# A nanobody against a SWIM zinc finger protein

The target is a SWIM zinc finger family protein, possibly a single domain of it. The nanobody's site spans a helical surface, rich in basic and polar side chains, and the loops beside it.

Target sequence: MMQFRLTEASIRNRVGEQSFKRGKRYFQQDAIMSPWIQGNMLKAKCWGSMPQPYHVWVQLGVNDIDSGECSCPVGDGGYCKHVAALLLMWLHKPDSFQEVEPLD

Starting nanobody: QVQLVQSGGGLVQAGGSLRLSCAASVRGVSIADMGWYRQAPGKQRELVADILYHGSPYYADSGKGRFTISRDNAKNTVYLQMNRLKPEDTAVYYCHADYDDDKNPDAWGQGTQVTVSS

A model of the two together, with the target as the first chain:
């Protein structure tokens, strides 16, 4: 169950307008693969231009997006379009995420 | 910087077809998404179609079912096949590319005129 209401506005506020627009395109193009959720942690792979996909995660918090990361060149801290795409996938297609039990 | 070189376009009768091509001129550039935008006189530039490096296409409603985008990654080239063209498709078509790095500005082609006569 989500702890706060994720919205497109909250995603845009986190990543900025440019990364949000690009992330929305990536979401629409099905760039997010194998999404799963463990507790409030979202994880997936996301296509870019490299032979291997990037690894992306986001920790959802009570009132905000707590933290995130992506293995892309600018992914430190989770402010890239790939993080935006993951968050949009959760917002619009939450049933696509495989639930995984927390391990502590 | 990446340069995008466009070809194909011109004048065609309604119901006809055109194929646009756009090649990136720089090797080794991490280009993730390529696609096409268009701009008619007095209107804002709008997305037509784009496609990821790994072949996931997206089509705006205006060309859905009539346009096909494809990509040849070995040549860093994207193609837009436009069928059953309508006068409403008349516009300057711009090739577009983005990088993995969100901080780099998008790359744009020089534009090519497509004119569809009734």

Nothing here has been assayed: all structures and binding effects are model predictions. Residues are numbered sequentially along each chain, not by an antibody scheme. Each variant is made from the running best and compared with it, and every substitution is in the nanobody.

## Around the target's Gly48 and Ser49

The first variant, p.Ala32Gln in CDR1, is predicted to bind more weakly than the starting design. Ala32 rests against the target's Gly48, where a longer, polar side chain may lack room. The variant has no reliable pose with which to check this.

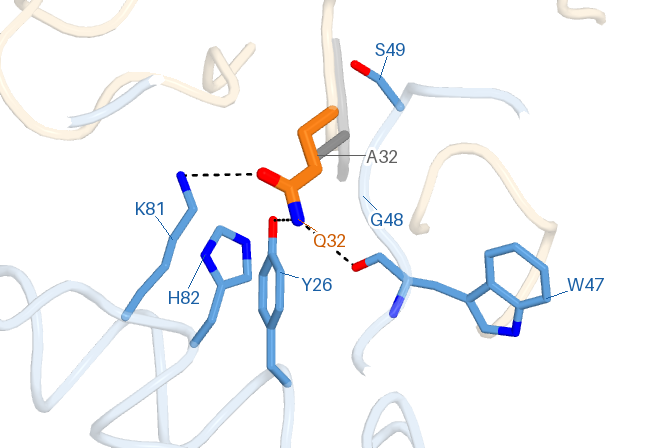
Close-up of p.Ala32Gln near target Tyr26, Gly48 and Ser49, with the old side chain gray, the new one orange and target residues blue. The close-ups each come from a single predicted structure, whose polar contacts are dashed; the discussion ignores those that don't recur across predictions.

In CDR3, p.Asp100Tyr comes out far behind in the prediction. Asp100 hydrogen-bonds to the target's Ser49 and Tyr54, and through its own backbone to Lys81, while packing against Gly48 and Pro73. The tyrosine variant cannot be placed with confidence, but a ring is unlikely to reproduce the bonds of a compact carboxylate.

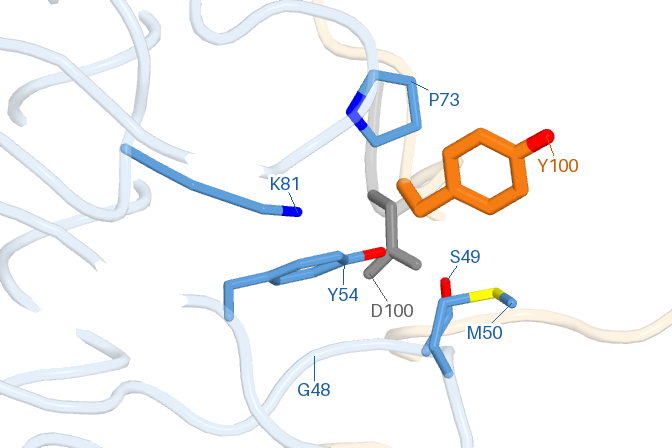
p.Asp100Tyr among target Ser49, Tyr54, Pro73 and Lys81.

With p.Asp100Trp, predicted binding is also much weaker, and the pose is again uncertain. The indole is bulkier still and has no oxygen to accept hydrogen bonds from the target's hydroxyl groups.

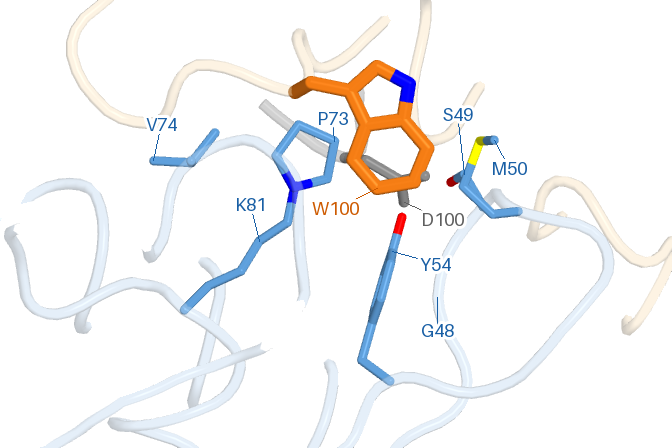
p.Asp100Trp beside target Ser49, Tyr54, Pro73 and Val74.

## CDR2 at the helix, CDR3 at the loops

The CDR2 substitution p.Leu52Thr gives a poorer predicted binder. Leu52 packs against the target's Tyr26, Gln29 and Ala31. Shorter, more polar threonine probably fills this space less well, although no dependable pose emerges.

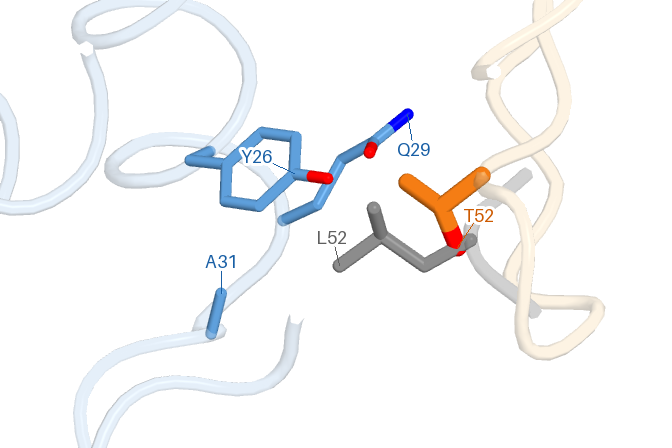
p.Leu52Thr facing target Tyr26, Gln29 and Ala31.

Next door, p.Ile51Leu is predicted to bind more weakly. Ile51 only grazes the target's Gln29, and the variant's placement is unresolved, so the contacts do not explain the loss.

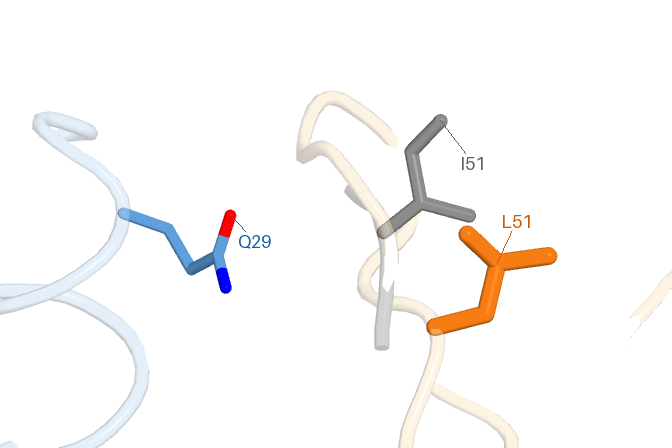
p.Ile51Leu near target Gln29.

Back in CDR3, p.Asp100Gly falls behind in the prediction, without a trustworthy pose. Glycine cannot make aspartate's side-chain bonds to the target's Ser49 and Tyr54, which suggests that excess bulk is not the only way to disturb this position.

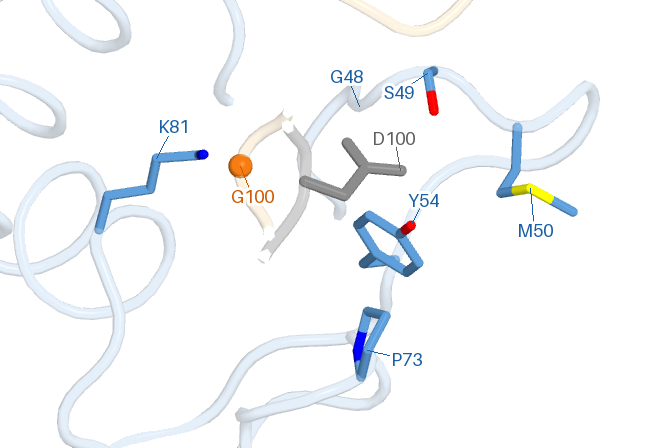
p.Asp100Gly laid onto the earlier design's pose, with target Ser49, Tyr54 and Lys81.

The p.Asp101Trp variant is a poorer predicted binder. Asp101 packs against the target's Val74, which might seem to invite a hydrophobic partner. The model finds no convincing arrangement for the tryptophan variant, so the cause remains open.

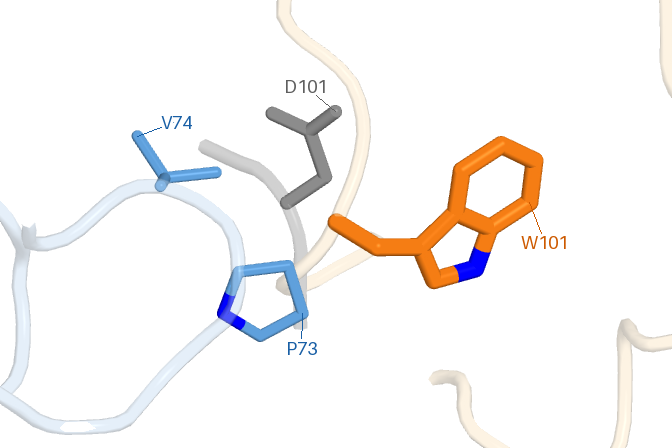
p.Asp101Trp beside target Pro73 and Val74.

Predicted binding also weakens with p.Asp100Val, whose pose is likewise in doubt. Valine is close to aspartate in size but has no polar side-chain atoms, so the target's Ser49 and Tyr54 probably need more than a filled space.

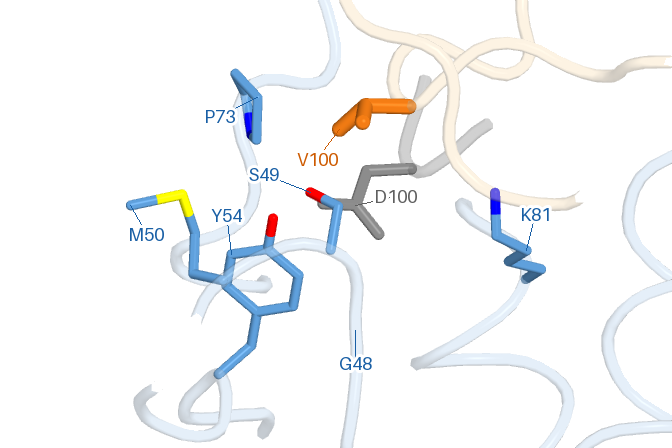
p.Asp100Val among target Ser49, Tyr54 and Pro73.

## Polar contacts with the helices

In CDR1, p.Asp33Asn is predicted to bind more tightly and becomes the running best. Both side chains hydrogen-bond to the target's Gln29, and elsewhere the nanobody's Asp102 gains packing against target Val74. The contacts change too little to explain the gain fully. A neutral amide may suit the position because it keeps the bond without the cost of partly burying a charge.

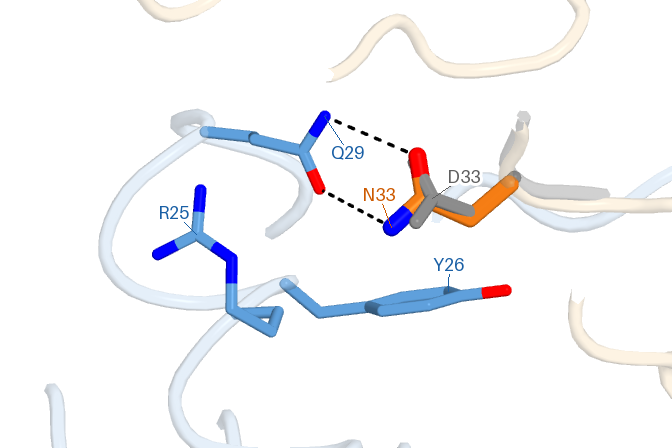
p.Asp33Asn with target Arg25, Tyr26 and Gln29.

At the same position, p.Asn33Lys comes out behind in the prediction. Lysine packs against the target's Tyr26 but gives up the hydrogen bond to Gln29. In CDR3, Asp100 gains packing on target Pro73 but loses its backbone bond to Lys81, and Asp102 leaves Val74. Position 33 appears to prefer a short, neutral hydrogen-bonding group to either charge.

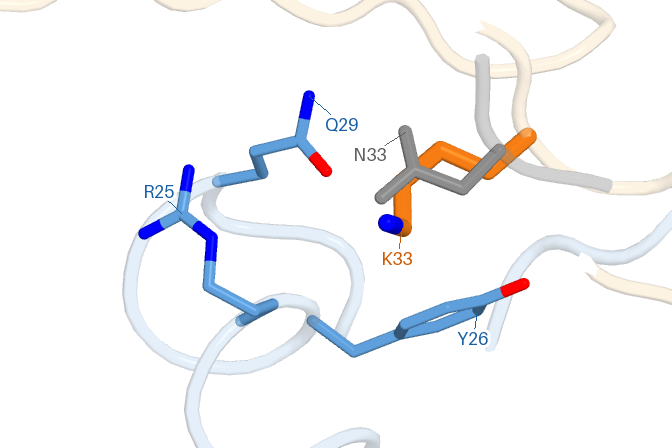
p.Asn33Lys with target Arg25, Tyr26 and Gln29.

The CDR3 variant p.Asp102Tyr is predicted to bind more weakly. Asp102 forms salt bridges with the target's Arg22 and Lys81, hydrogen-bonds to Ser19, and packs against Val74 and Cys80. Tyrosine retains only the Val74 contact. The nanobody's Asp98 and Asp100 pick up salt bridges in this basic patch, but these apparently cannot replace a carboxylate that engages both positive residues and the serine.

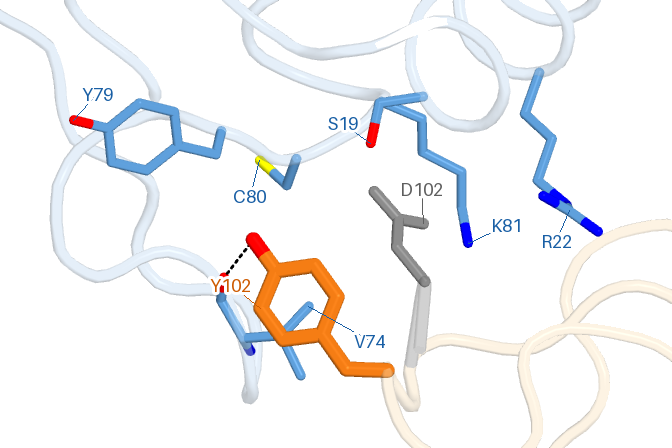
p.Asp102Tyr among target Ser19, Arg22, Val74, Cys80 and Lys81.

## The loop from Trp47 to Pro51 and the edge of CDR3

In CDR2, p.His54Phe yields a better predicted binder and joins Asn33 in the running best. Histidine packs only against the target's Trp47, whereas phenylalanine also reaches Ser49, Met50 and Pro51. A nonpolar ring plausibly suits this largely hydrophobic stretch. CDR3 adjusts too: Asp98 gains a salt bridge to target Lys81, while Asp100 loses its backbone bond to that lysine and Asp102 its contact with Val74.

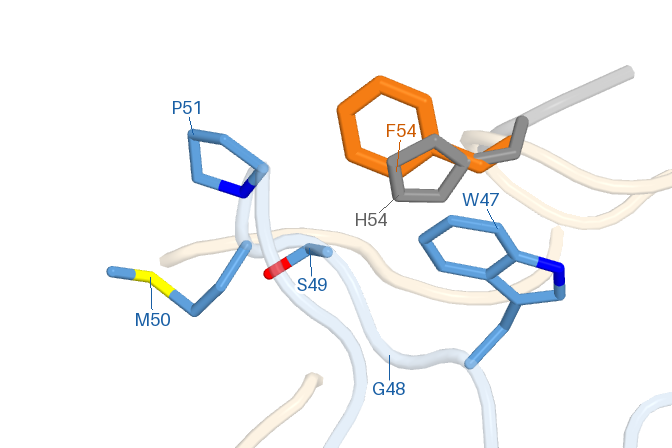
p.His54Phe against target Trp47, Ser49, Met50 and Pro51.

The CDR3 substitution p.Asn104Asp leaves predicted binding essentially unchanged and is not kept. Either residue bonds to the target's Arg22 through its backbone, and the added charge forms no salt bridge, which probably explains the indifference.

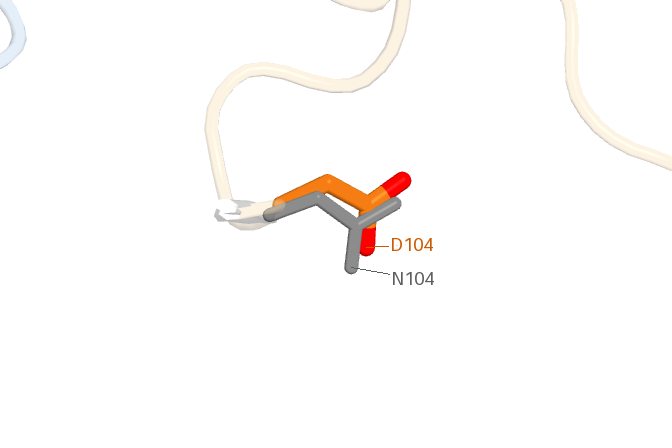
p.Asn104Asp, with no target residue close enough to be drawn.

With p.Tyr53Thr in CDR2, the nanobody comes out ahead in the prediction, and this variant becomes the running best. Threonine packs against the target's Ser49 just as tyrosine does, so the new contacts all lie elsewhere. The nanobody's Ala32 now reaches Ser49, Asn33 packs against target Tyr26, and Asp98 hydrogen-bonds to that same tyrosine. Removing the large ring may let the neighbouring loops settle closer to the target.

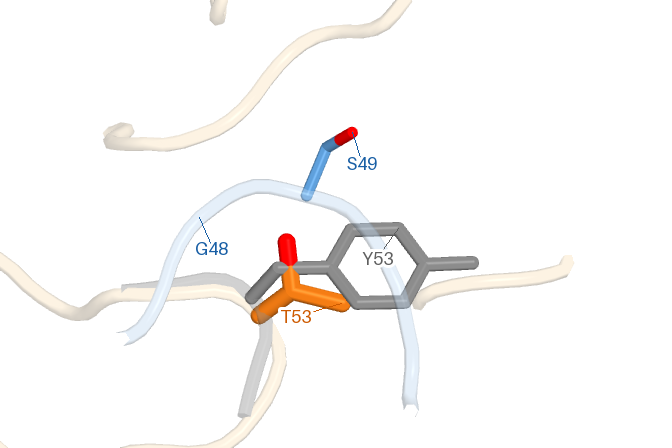
p.Tyr53Thr beside target Gly48 and Ser49.

## The surface from Arg22 to Tyr54

The p.Asp100Ser variant is predicted to bind far more weakly. Serine keeps a hydrogen bond to the target's Ser49 but loses Tyr54 and Pro73, and the backbone bond to Lys81 passes to the nanobody's Asp101. Asn33 and Asp98 also lose their contacts with target Tyr26. A lone hydroxyl seems unable to span the partners that the carboxylate connects.

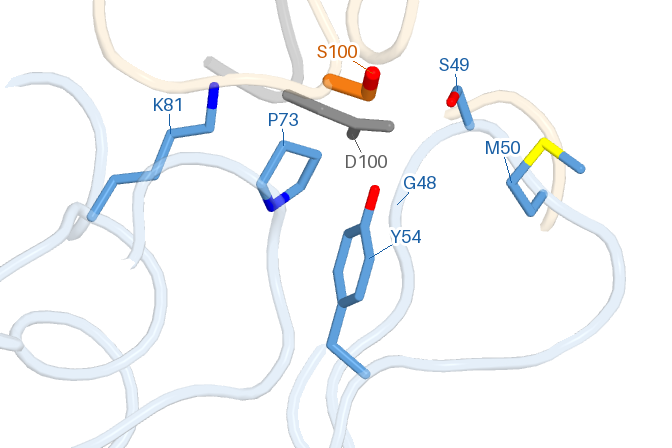
p.Asp100Ser among target Ser49, Tyr54, Pro73 and Lys81.

In CDR3, p.Pro105Asn is about level with the running best in the prediction and is not carried forward. Proline just brushes the target's Arg22, and asparagine makes similarly marginal contact with Gln18 and Arg22. The nanobody's Lys103 loses its packing on target Val74, apparently at little cost.

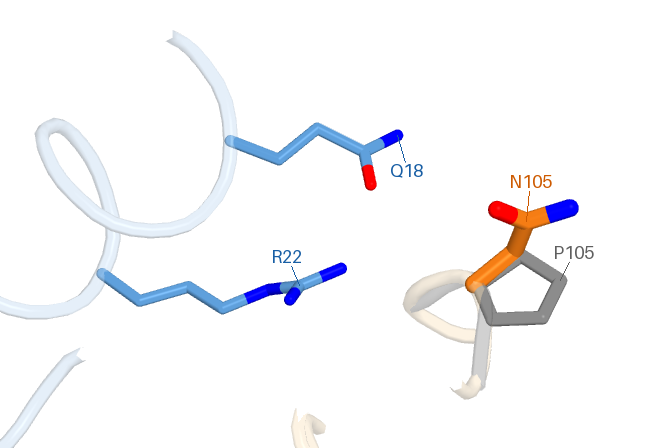
p.Pro105Asn near target Gln18 and Arg22.

Returning to CDR2, p.Leu52Tyr makes a much poorer predicted binder. Tyrosine still packs against the target's Tyr26 and Ala31, but trades Gln29 for Trp47. The nanobody's Asn33 loses both Tyr26 and its bond to Gln29, and framework Leu47 shifts from target Arg25 to Gln29. A new salt bridge between Asp98 and target Arg25 does not make up the difference. Taken with the threonine variant, this suggests a space suited to leucine's size and nonpolar shape.

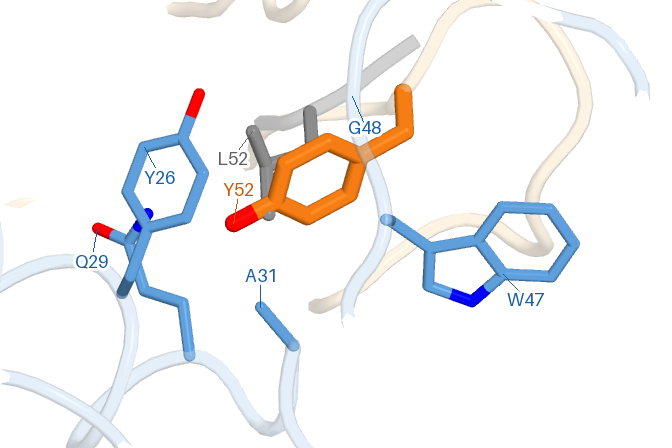
p.Leu52Tyr with target Tyr26, Gln29, Ala31 and Trp47.

Repeated in the current running best, p.Asp100Tyr again lags far behind in the prediction, this time with contacts to inspect. The ring packs against the target's Ser49, Tyr54 and Pro73, and the backbone bond to Lys81 survives, but the hydrogen bonds to Ser49 and Tyr54 vanish. The nanobody's Asn33 and Asp98 also lose contacts with target Tyr26, and Leu52 with Ala31. Packing alone appears to be a poor replacement for the carboxylate's bonds.

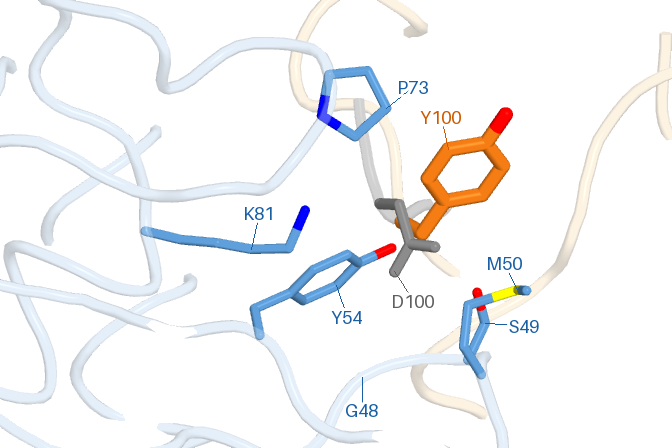
p.Asp100Tyr in the later design, among target Ser49, Tyr54, Pro73 and Lys81.

## What the target asks of a binder

The best design overall carries p.Asp33Asn, p.Tyr53Thr and p.His54Phe. It is predicted to bind far more tightly than the starting nanobody, and its interface is modelled with confidence.

Final nanobody: QVQLVQSGGGLVQAGGSLRLSCAASVRGVSIANMGWYRQAPGKQRELVADILTFGSPYYADSGKGRFTISRDNAKNTVYLQMNRLKPEDTAVYYCHADYDDDKNPDAWGQGTQVTVSS

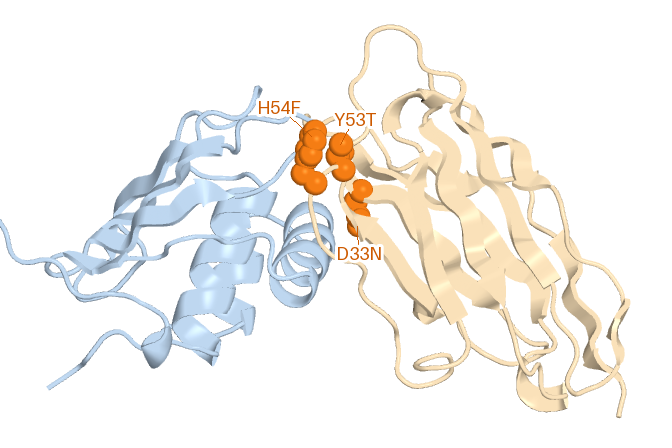
The whole final complex, with the target pale blue, the nanobody pale orange and the side chains that differ from the start as orange spheres.

In CDR3, the predictions favor two precisely placed carboxylates: Asp100 for the target's Ser49 and Tyr54, and Asp102 for its Ser19, Arg22 and Lys81. The nanobody's Asp50 and Asp106 add modelled salt bridges to target Arg25 and Arg22, respectively, though neither is varied here.

In CDR1 and CDR2, they favor a neutral amide at 33 for the target's Gln29, and leucine at 52 against its Tyr26, Gln29 and Ala31. They also favor a compact threonine at 53 and a nonpolar ring at 54, lying along the target's loop from Trp47 to Pro51.

Nanobody positions 104 and 105 tolerate the substitutions tried, without predicted gain. The predictions argue against replacing Asp100, adding bulk at 32, 52, 101 or 102, shortening Leu52, placing a charge at 33, or exchanging Ile51 for leucine.